Side-chain replacements in a nanobody modelled against a Pseudomonas rustica tail fiber assembly protein

The starting design is a 122-residue nanobody that sits with all three CDR loops on its target, a tail fiber assembly protein from Pseudomonas rustica (possibly a single domain of it). Structures and outcomes alike come from computation, and no binding has been measured.

Target: APSVTPESQFQVRTELRAAALAAIAPLQYAVDLGIAEEAEAALLNEWKKYVVDLSRIDKKPGWPTEVIWPAIPA

Starting design: QVQLQESGGGLVQAGGSLRLSCAASGNIFLALAMGWYRQAPGKEREFVASIDINGVKNYADSVKGRFTISRDNAKNTVYLQMNSLKPEDTAVYYCAVSRTQRLTEDSDVDYWGQGTQVTVSS

Structure prediction before any mutation:
Amino acid sequence: APSVTPESQFQVRTELRAAALAAIAPLQYAVDLGIAEEAEAALLNEWKKYVVDLSRIDKKPGWPTEVIWPAIPA
Amino acid sequence: QVQLQESGGGLVQAGGSLRLSCAASGNIFLALAMGWYRQAPGKEREFVASIDINGVKNYADSVKGRFTISRDNAKNTVYLQMNSLKPEDTAVYYCAVSRTQRLTEDSDVDYWGQGTQVTVSS
Repeated sequence: APSVTPESQFQVRTELRAAALAAIAPLQYAVDLGIAEEAEAALLNEWKKYVVDLSRIDKKPGWPTEVIWPAIPA
Repeated sequence: QVQLQESGGGLVQAGGSLRLSCAASGNIFLALAMGWYRQAPGKEREFVASIDINGVKNYADSVKGRFTISRDNAKNTVYLQMNSLKPEDTAVYYCAVSRTQRLTEDSDVDYWGQGTQVTVSS
């Protein structure tokens, strides 16, 4: 099996971040337009926190071989 | 949403092999862990195997040495190679995914597949 390297883990982060930004966009629009439901605003905050956590992942213990990825918001 | 599509089930003689596949559509990284559970008639669903995004694998004792789990992140797909099959392996096999890296209990599962029948005849 391919070994875990910093490069492979940065690729995983890139993919997780892309999915997160795609999820954020419509929620952010709903908030900006003043039509967001409370659940949508809460989920948006969870996704923003998730993106922040991803940005710091290479500074956490276990990088790069034993990374504990943040749970995906839902 | 995550959609799970299993394939590869069927009828096989004892001692034979099958390879199950499960493709997840949607966001590939909603599946930080992927795995397989099974349910035989009249029994509770049980864990079979899991693999997380870092490649860490877990197996039920009953299948160790006979089953091998793997994943292809580019295809968002998990595989279960089942060798040395026994009649006791007969069950509906369910693909399972988790939004965390843990997948060993039913409560860890965020999305279930529809199931694929595996029948091992004596």

Residues are numbered sequentially along each chain, not by an antibody scheme. The site combines a helical surface with the target's C-terminal loop. In CDR1, Leu32 packs against target Leu16 and Ile72. In CDR2, Ile53 rests on target Val12 and Trp69, while Asn54 hydrogen-bonds to target Gln9, Trp69 and the Val67 backbone. In CDR3, Arg99 hydrogen-bonds to the backbone of target Ile72 and lies against Ile72 and Ala74. Gln101 bonds to the backbone of target Val67 and Trp69 and packs on Trp69. Each variant is made from, and compared with, the best design so far, called the incumbent.

Variant 1. Phe29Leu, in CDR1, is expected to bind about as well as the starting design, which remains the incumbent. Phenylalanine only grazes target Ile72, whereas leucine settles on helical Ala19, and binder Ile28 now meets Ile72. These new nonpolar contacts bring no evident advantage.

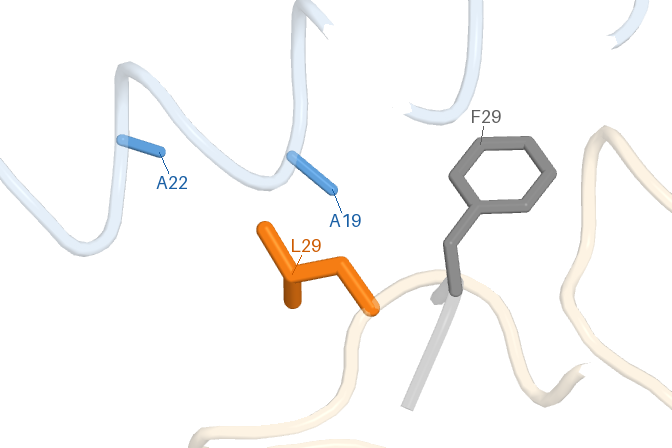
Phe29Leu near target Ala19 and Ala22, with the old binder laid onto the new pose, the old side chain gray, the new one orange and target residues blue. Dashes in these pictures mark polar contacts in a single prediction; the text follows the consensus of the predictions, so the two can differ.

Variant 2. Leu32Asn with Gln101Asn is expected to give a much weaker binder and is discarded. No reliable pose emerges. Position 32 puts an amide where leucine covered target Leu16 and Ile72, and the shortened side chain at 101 may not reach the backbone of target Val67 and Trp69. Either could be responsible.

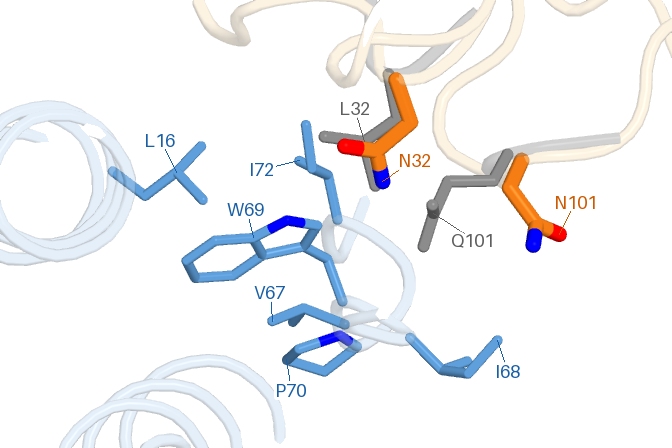
Leu32Asn and Gln101Asn laid onto the earlier pose, with target Leu16, Val67, Trp69 and Ile72.

Variant 3. Combining Leu30Arg and Gln101Leu is also expected to weaken binding greatly, so neither is kept. The complex cannot be modelled with confidence. Binder Leu30 only brushed target Ile72, whereas Gln101 made hydrogen bonds that a leucine side chain cannot. Position 101 is thus the likelier cause, although it is not isolated.

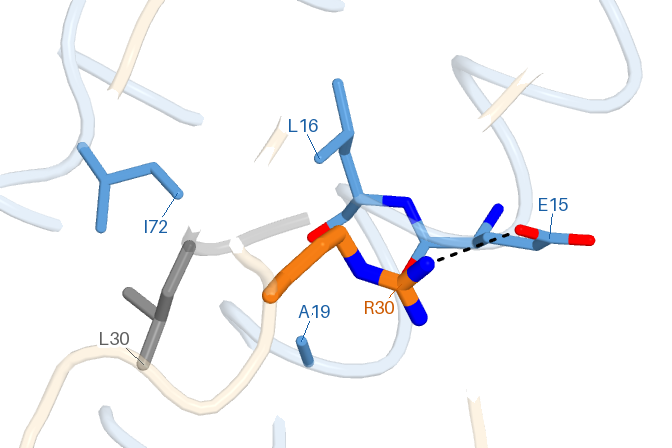
Leu30Arg beside target Glu15, Leu16, Ala19 and Ile72.

Variant 4. Asn27Gln leaves predicted binding essentially unchanged, and the incumbent stays. Neither amide makes a lasting target contact from this CDR1 position, so the extra methylene presumably has nothing to act on.

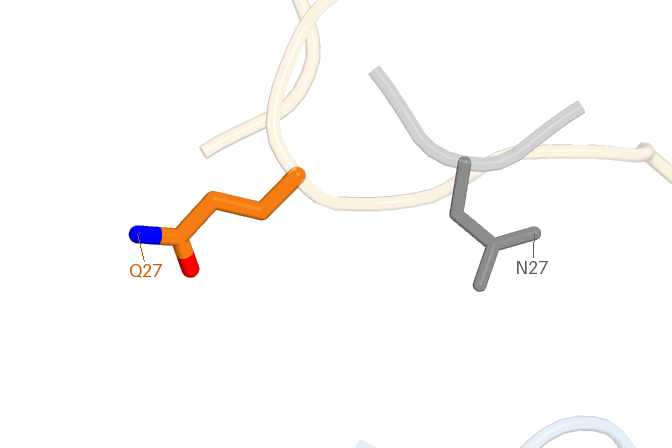
Asn27Gln, with the old binder laid onto the new pose and no target residue close enough to draw.

Variant 5. Phe29Tyr is expected to produce a stronger binder and becomes the incumbent. The ring trades its glancing contact with target Ile72 for packing on Ala19. Leu29 reached Ala19 without benefit, so that contact alone is no explanation. A broad ring with a water-compatible hydroxyl may suit this edge of the site better.

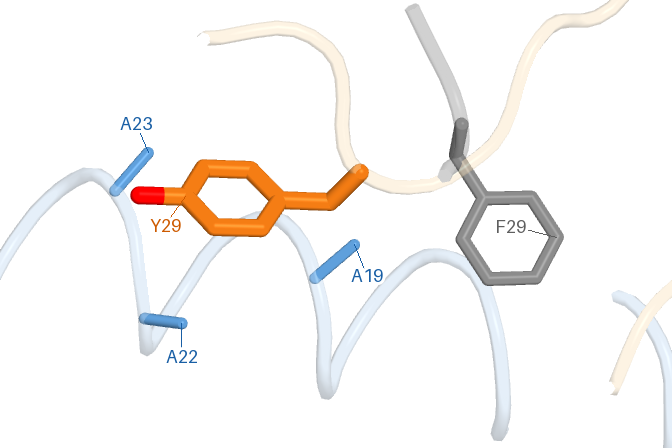
Phe29Tyr near target Ala19, Ala22 and Ala23, with the old binder laid onto the new pose.

Variant 6. With Ile53Tyr, the nanobody is expected to be a far weaker binder, and isoleucine is retained. Its packing against target Val12 and Trp69 gives way to an uncertain pose. The space between helix and loop may be poorly shaped for a large, flat ring.

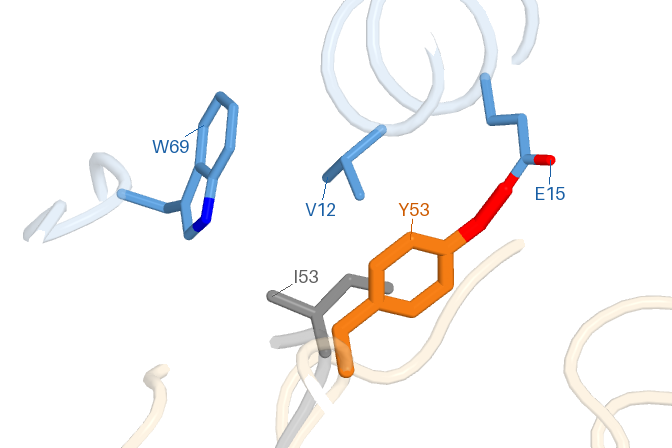
Ile53Tyr beside target Val12, Glu15 and Trp69.

Variant 7. Tyr111Glu, in CDR3, makes little difference to expected binding and is not adopted. The tyrosine scarcely reached target Ala74, and glutamate has no steady partner, although binder Tyr29 gains contact with target Ile72. Tolerance of so different a side chain suggests that position 111 is peripheral.

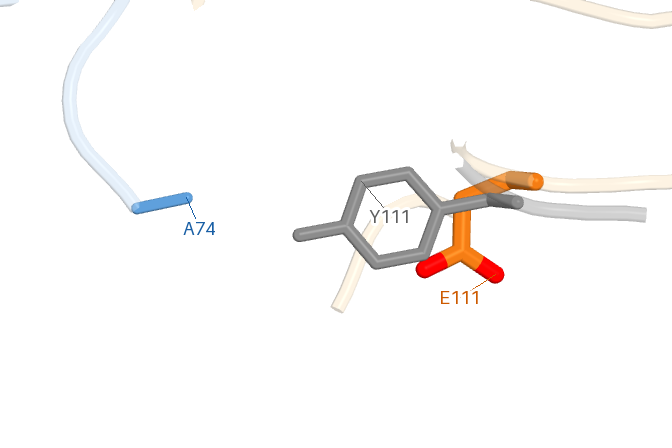
Tyr111Glu near target Ala74.

Variant 8. The pair Tyr29Glu and Tyr111Trp is expected to make a weaker binder and is dropped. Glu29 still lies on target Ala19, while Trp111 has no persistent contact. Binder Leu30 loses target Leu16 and binder Leu32 loses target Trp69, while binder Thr100 and Gln101 pick up target Ala71 and Ile68, respectively. A carboxylate against a nonpolar surface is a plausible cost, but tryptophan may contribute.

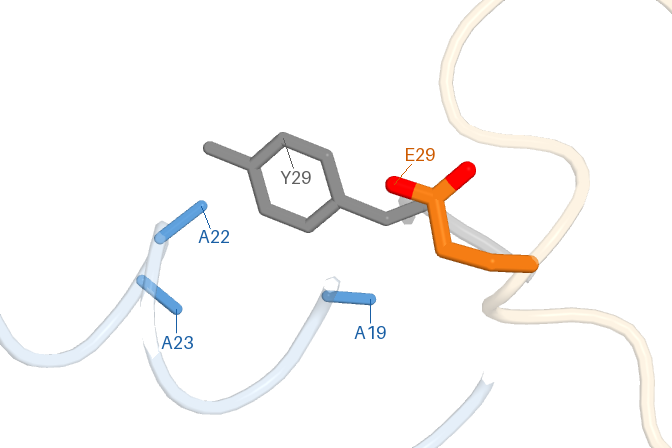
Tyr29Glu beside target Ala19, Ala22 and Ala23.

Variant 9. Ile53Met is expected to bind much more weakly than the incumbent, which stands. Methionine is nonpolar, like the isoleucine it displaces from target Val12 and Trp69, yet yields no dependable pose. Hydrophobicity alone appears insufficient here.

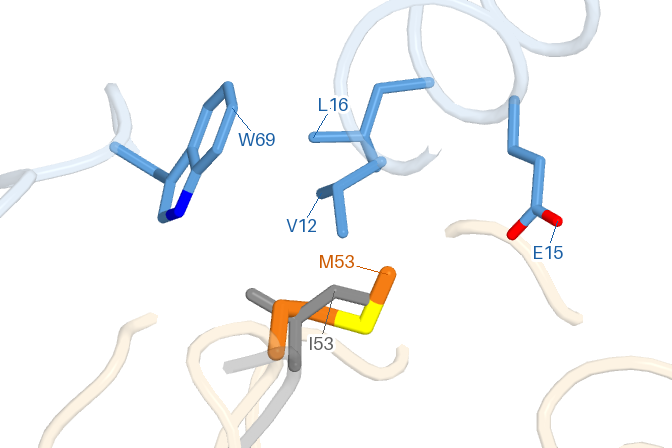
Ile53Met among target Val12, Glu15, Leu16 and Trp69.

Variant 10. Asn54Leu brings a large predicted loss of binding and is rejected. Asparagine links target Gln9, Trp69 and the Val67 backbone through hydrogen bonds. Leucine is similar in size but has no polar side-chain atoms, which probably explains why no convincing pose is found.

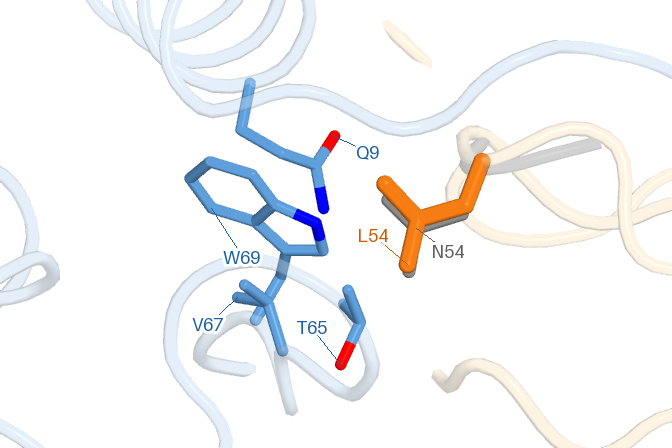
Asn54Leu laid onto the earlier pose, with target Gln9, Thr65, Val67 and Trp69.

Variant 11. For Ala31Leu, in CDR1, the expectation is a weaker binder, so alanine stays. Both side chains merely skim target Ile72, and the contacts do not account for the decline.

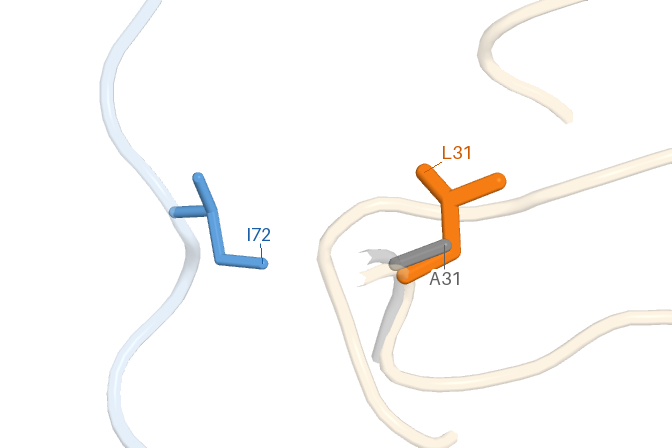
Ala31Leu near target Ile72.

Variant 12. Tyr29Leu together with Ile53Leu is expected to be a far weaker binder and is set aside. With no trustworthy pose, neither the contact with target Ala19 nor those with Val12 and Trp69 can be recovered. Leu29 supported a pose in variant 1, so suspicion falls on position 53, where even moving the side-chain branch may spoil the fit.

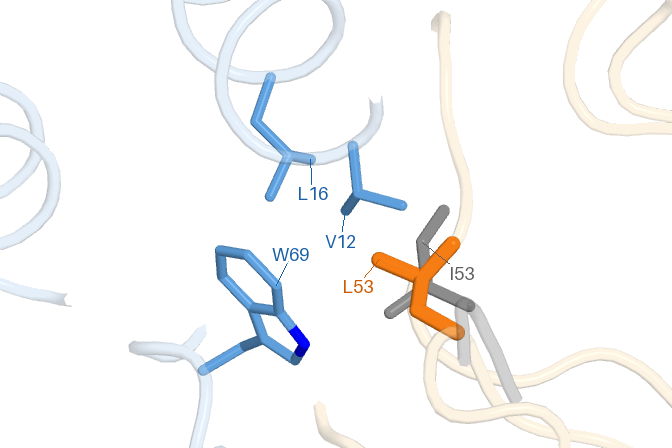
Ile53Leu beside target Val12, Leu16 and Trp69.

Variant 13. Asp52Asn with Val56Arg is expected to be a stronger binder, and both replacements enter the incumbent. Neither CDR2 position holds a target contact before or after. Elsewhere, binder Tyr29 gains target Trp47, and framework Asn73 hydrogen-bonds to target Glu15. Binder Asn54 loses its bond to target Gln9, and binder Gln101 its packing on target Trp69. The added positive charge may favor the acidic groups around the site, or the loop may shift. The two replacements cannot be credited separately.

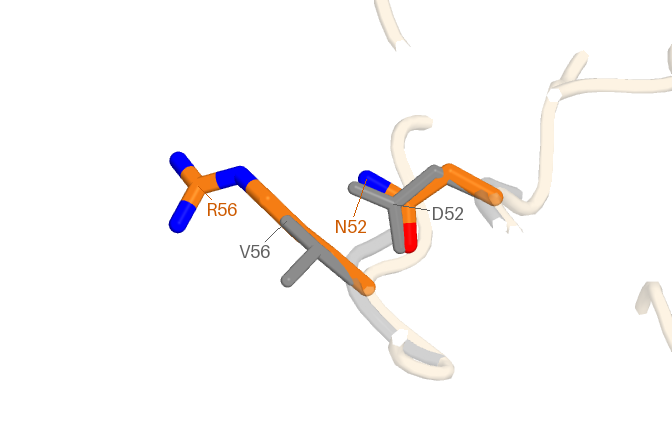
Asp52Asn and Val56Arg, with no target residue close enough to draw.

Variant 14. Arg99Ile is expected to reduce binding sharply and is not carried forward. Arginine pairs its backbone with that of target Ile72 and packs along Ile72 and Ala74, but isoleucine gives no credible pose. Branching close to the main chain may obstruct that pairing.

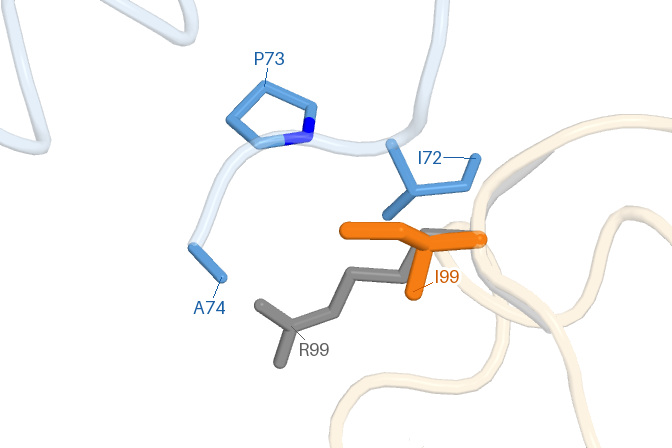
Arg99Ile laid onto the earlier pose, with target Ile72, Pro73 and Ala74.

Variant 15. A weaker binder is expected from Ile28Arg with Arg99Trp, and the incumbent holds. Binder position 28 moves from grazing target Ile72 to grazing Ala19 and Ala22. Trp99 keeps the backbone bond and packing with target Ile72 but misses Ala74. Binder Asn54 and Gln101 recover the contacts lost in variant 13, while binder Asn73 releases target Glu15. The loss of Ala74 may matter, though Arg28 cannot be excluded.

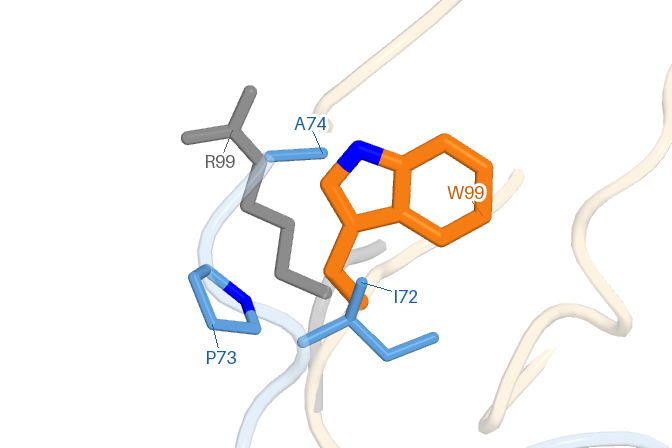
Arg99Trp beside target Ile72, Pro73 and Ala74.

Variant 16. Asn54Leu, now alongside Asn52 and Arg56, is again expected to bind far more weakly and is discarded. No settled pose results. In this incumbent, Asn54 bonds only to target Trp69 and the Val67 backbone, suggesting that these bonds matter even without Gln9.

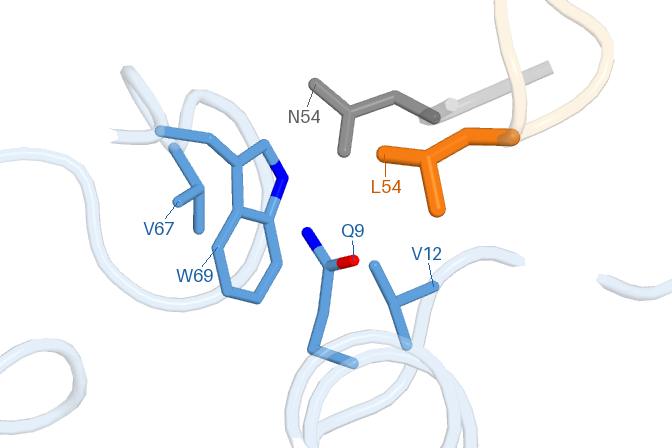
Asn54Leu among target Gln9, Val12, Val67 and Trp69.

Variant 17. Arg99Leu is expected to be a weaker binder, so arginine remains. Like tryptophan, leucine preserves the backbone bond and packing with target Ile72 but loses Ala74. Binder Asn54 regains target Gln9, and binder Asn73 loses target Glu15. This single replacement suggests that arginine's reach or charge adds something beyond the main-chain pairing.

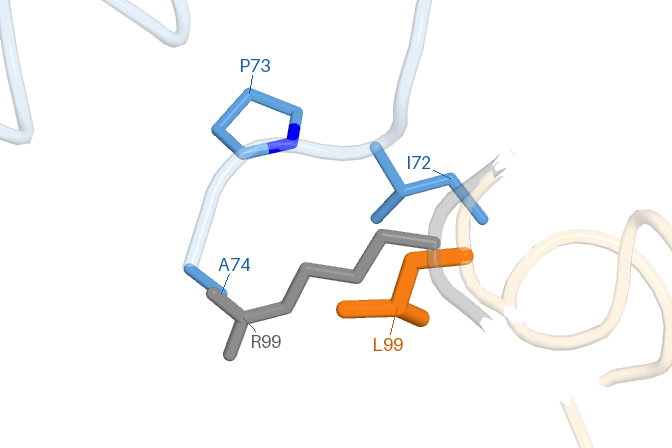
Arg99Leu beside target Ile72, Pro73 and Ala74.

Variant 18. Leu30Lys with Ile53Val is expected to bind on a par with the incumbent and does not displace it. Lys30 keeps leucine's packing on target Glu15 and Leu16 and adds a salt bridge to Glu15. Val53 holds target Trp69 but loses Val12. Binder Asn54 gains a bond to target Gln9 and packing on Val67, while binder Tyr29 and Asn73 lose target Trp47 and Glu15, respectively. Gains and losses may cancel. Valine shares isoleucine's beta branch, which may explain why the pose survives.

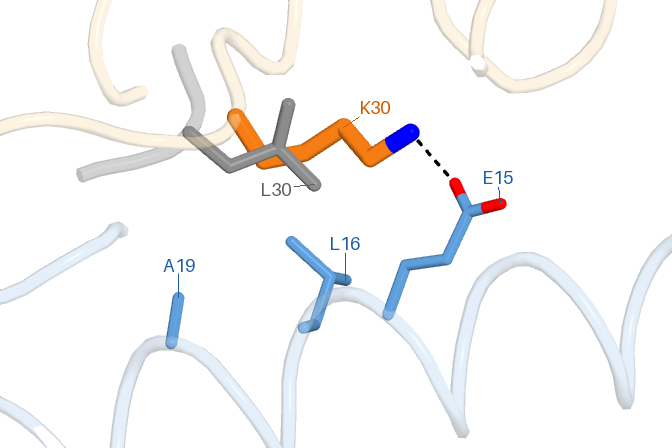
Leu30Lys beside target Glu15, Leu16 and Ala19.

Variant 19. Ala31Met is expected to give a stronger binder and becomes the incumbent. Alanine had no steady contact in this background, and methionine only brushes target Ile72, but its neighbors rearrange. Binder Tyr29 leaves target Trp47 for Glu15 and Leu16, while binder Leu30 does the reverse. Flexible, unbranched methionine may permit a seating of CDR1 that leucine did not, although variant 11 had a different background.

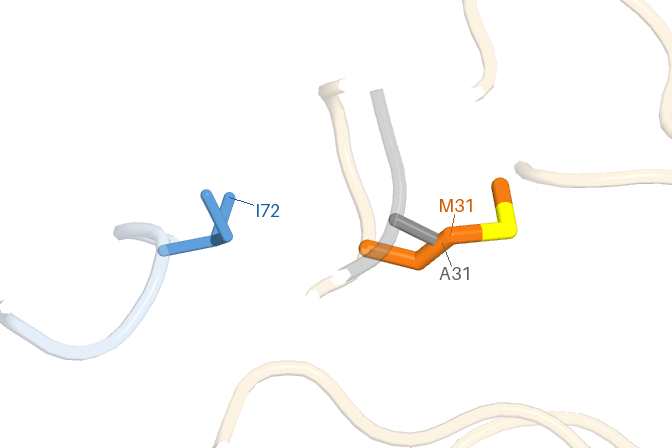
Ala31Met near target Ile72.

The best design overall is variant 19, carrying Phe29Tyr, Ala31Met, Asp52Asn and Val56Arg. It is expected to be a much stronger binder than the starting design, with moderate confidence in the modelled interface.

Final design: QVQLQESGGGLVQAGGSLRLSCAASGNIYLMLAMGWYRQAPGKEREFVASININGRKNYADSVKGRFTISRDNAKNTVYLQMNSLKPEDTAVYYCAVSRTQRLTEDSDVDYWGQGTQVTVSS

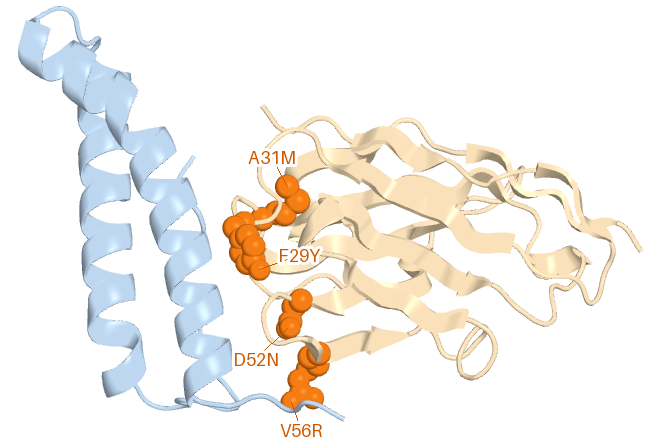
The final complex, with the target pale blue, the binder pale orange and side chains that differ from the start as orange spheres.

Against this target, the predictions favor hydrogen bonds to the C-terminal loop, flanked by nonpolar packing. Binder position 54 calls for asparagine, bonding to target Gln9, Val67 and Trp69. Position 53 favors a beta-branched aliphatic side chain, with isoleucine spanning target Val12 and Trp69. Position 99 favors arginine along target Ile72 and Ala74. Binder Gln101, on the backbone of target Val67 and Trp69, and binder Leu32, on target Ile72, also seem worth keeping, though both were replaced only in pairs.

Around that core, the models favor binder Tyr29 on target Glu15 and Leu16, with Leu30 beside it on target Ala19 and Trp47. They also favor binder Met31 and the Asn52–Arg56 pair, whose benefits appear indirect. Binder positions 27 and 111 offer little in the variants tried. The predictions argue against leucine at 31 or 54, hydrophobic replacements at 99, tyrosine or methionine at 53, and probably leucine at 53 and glutamate at 29.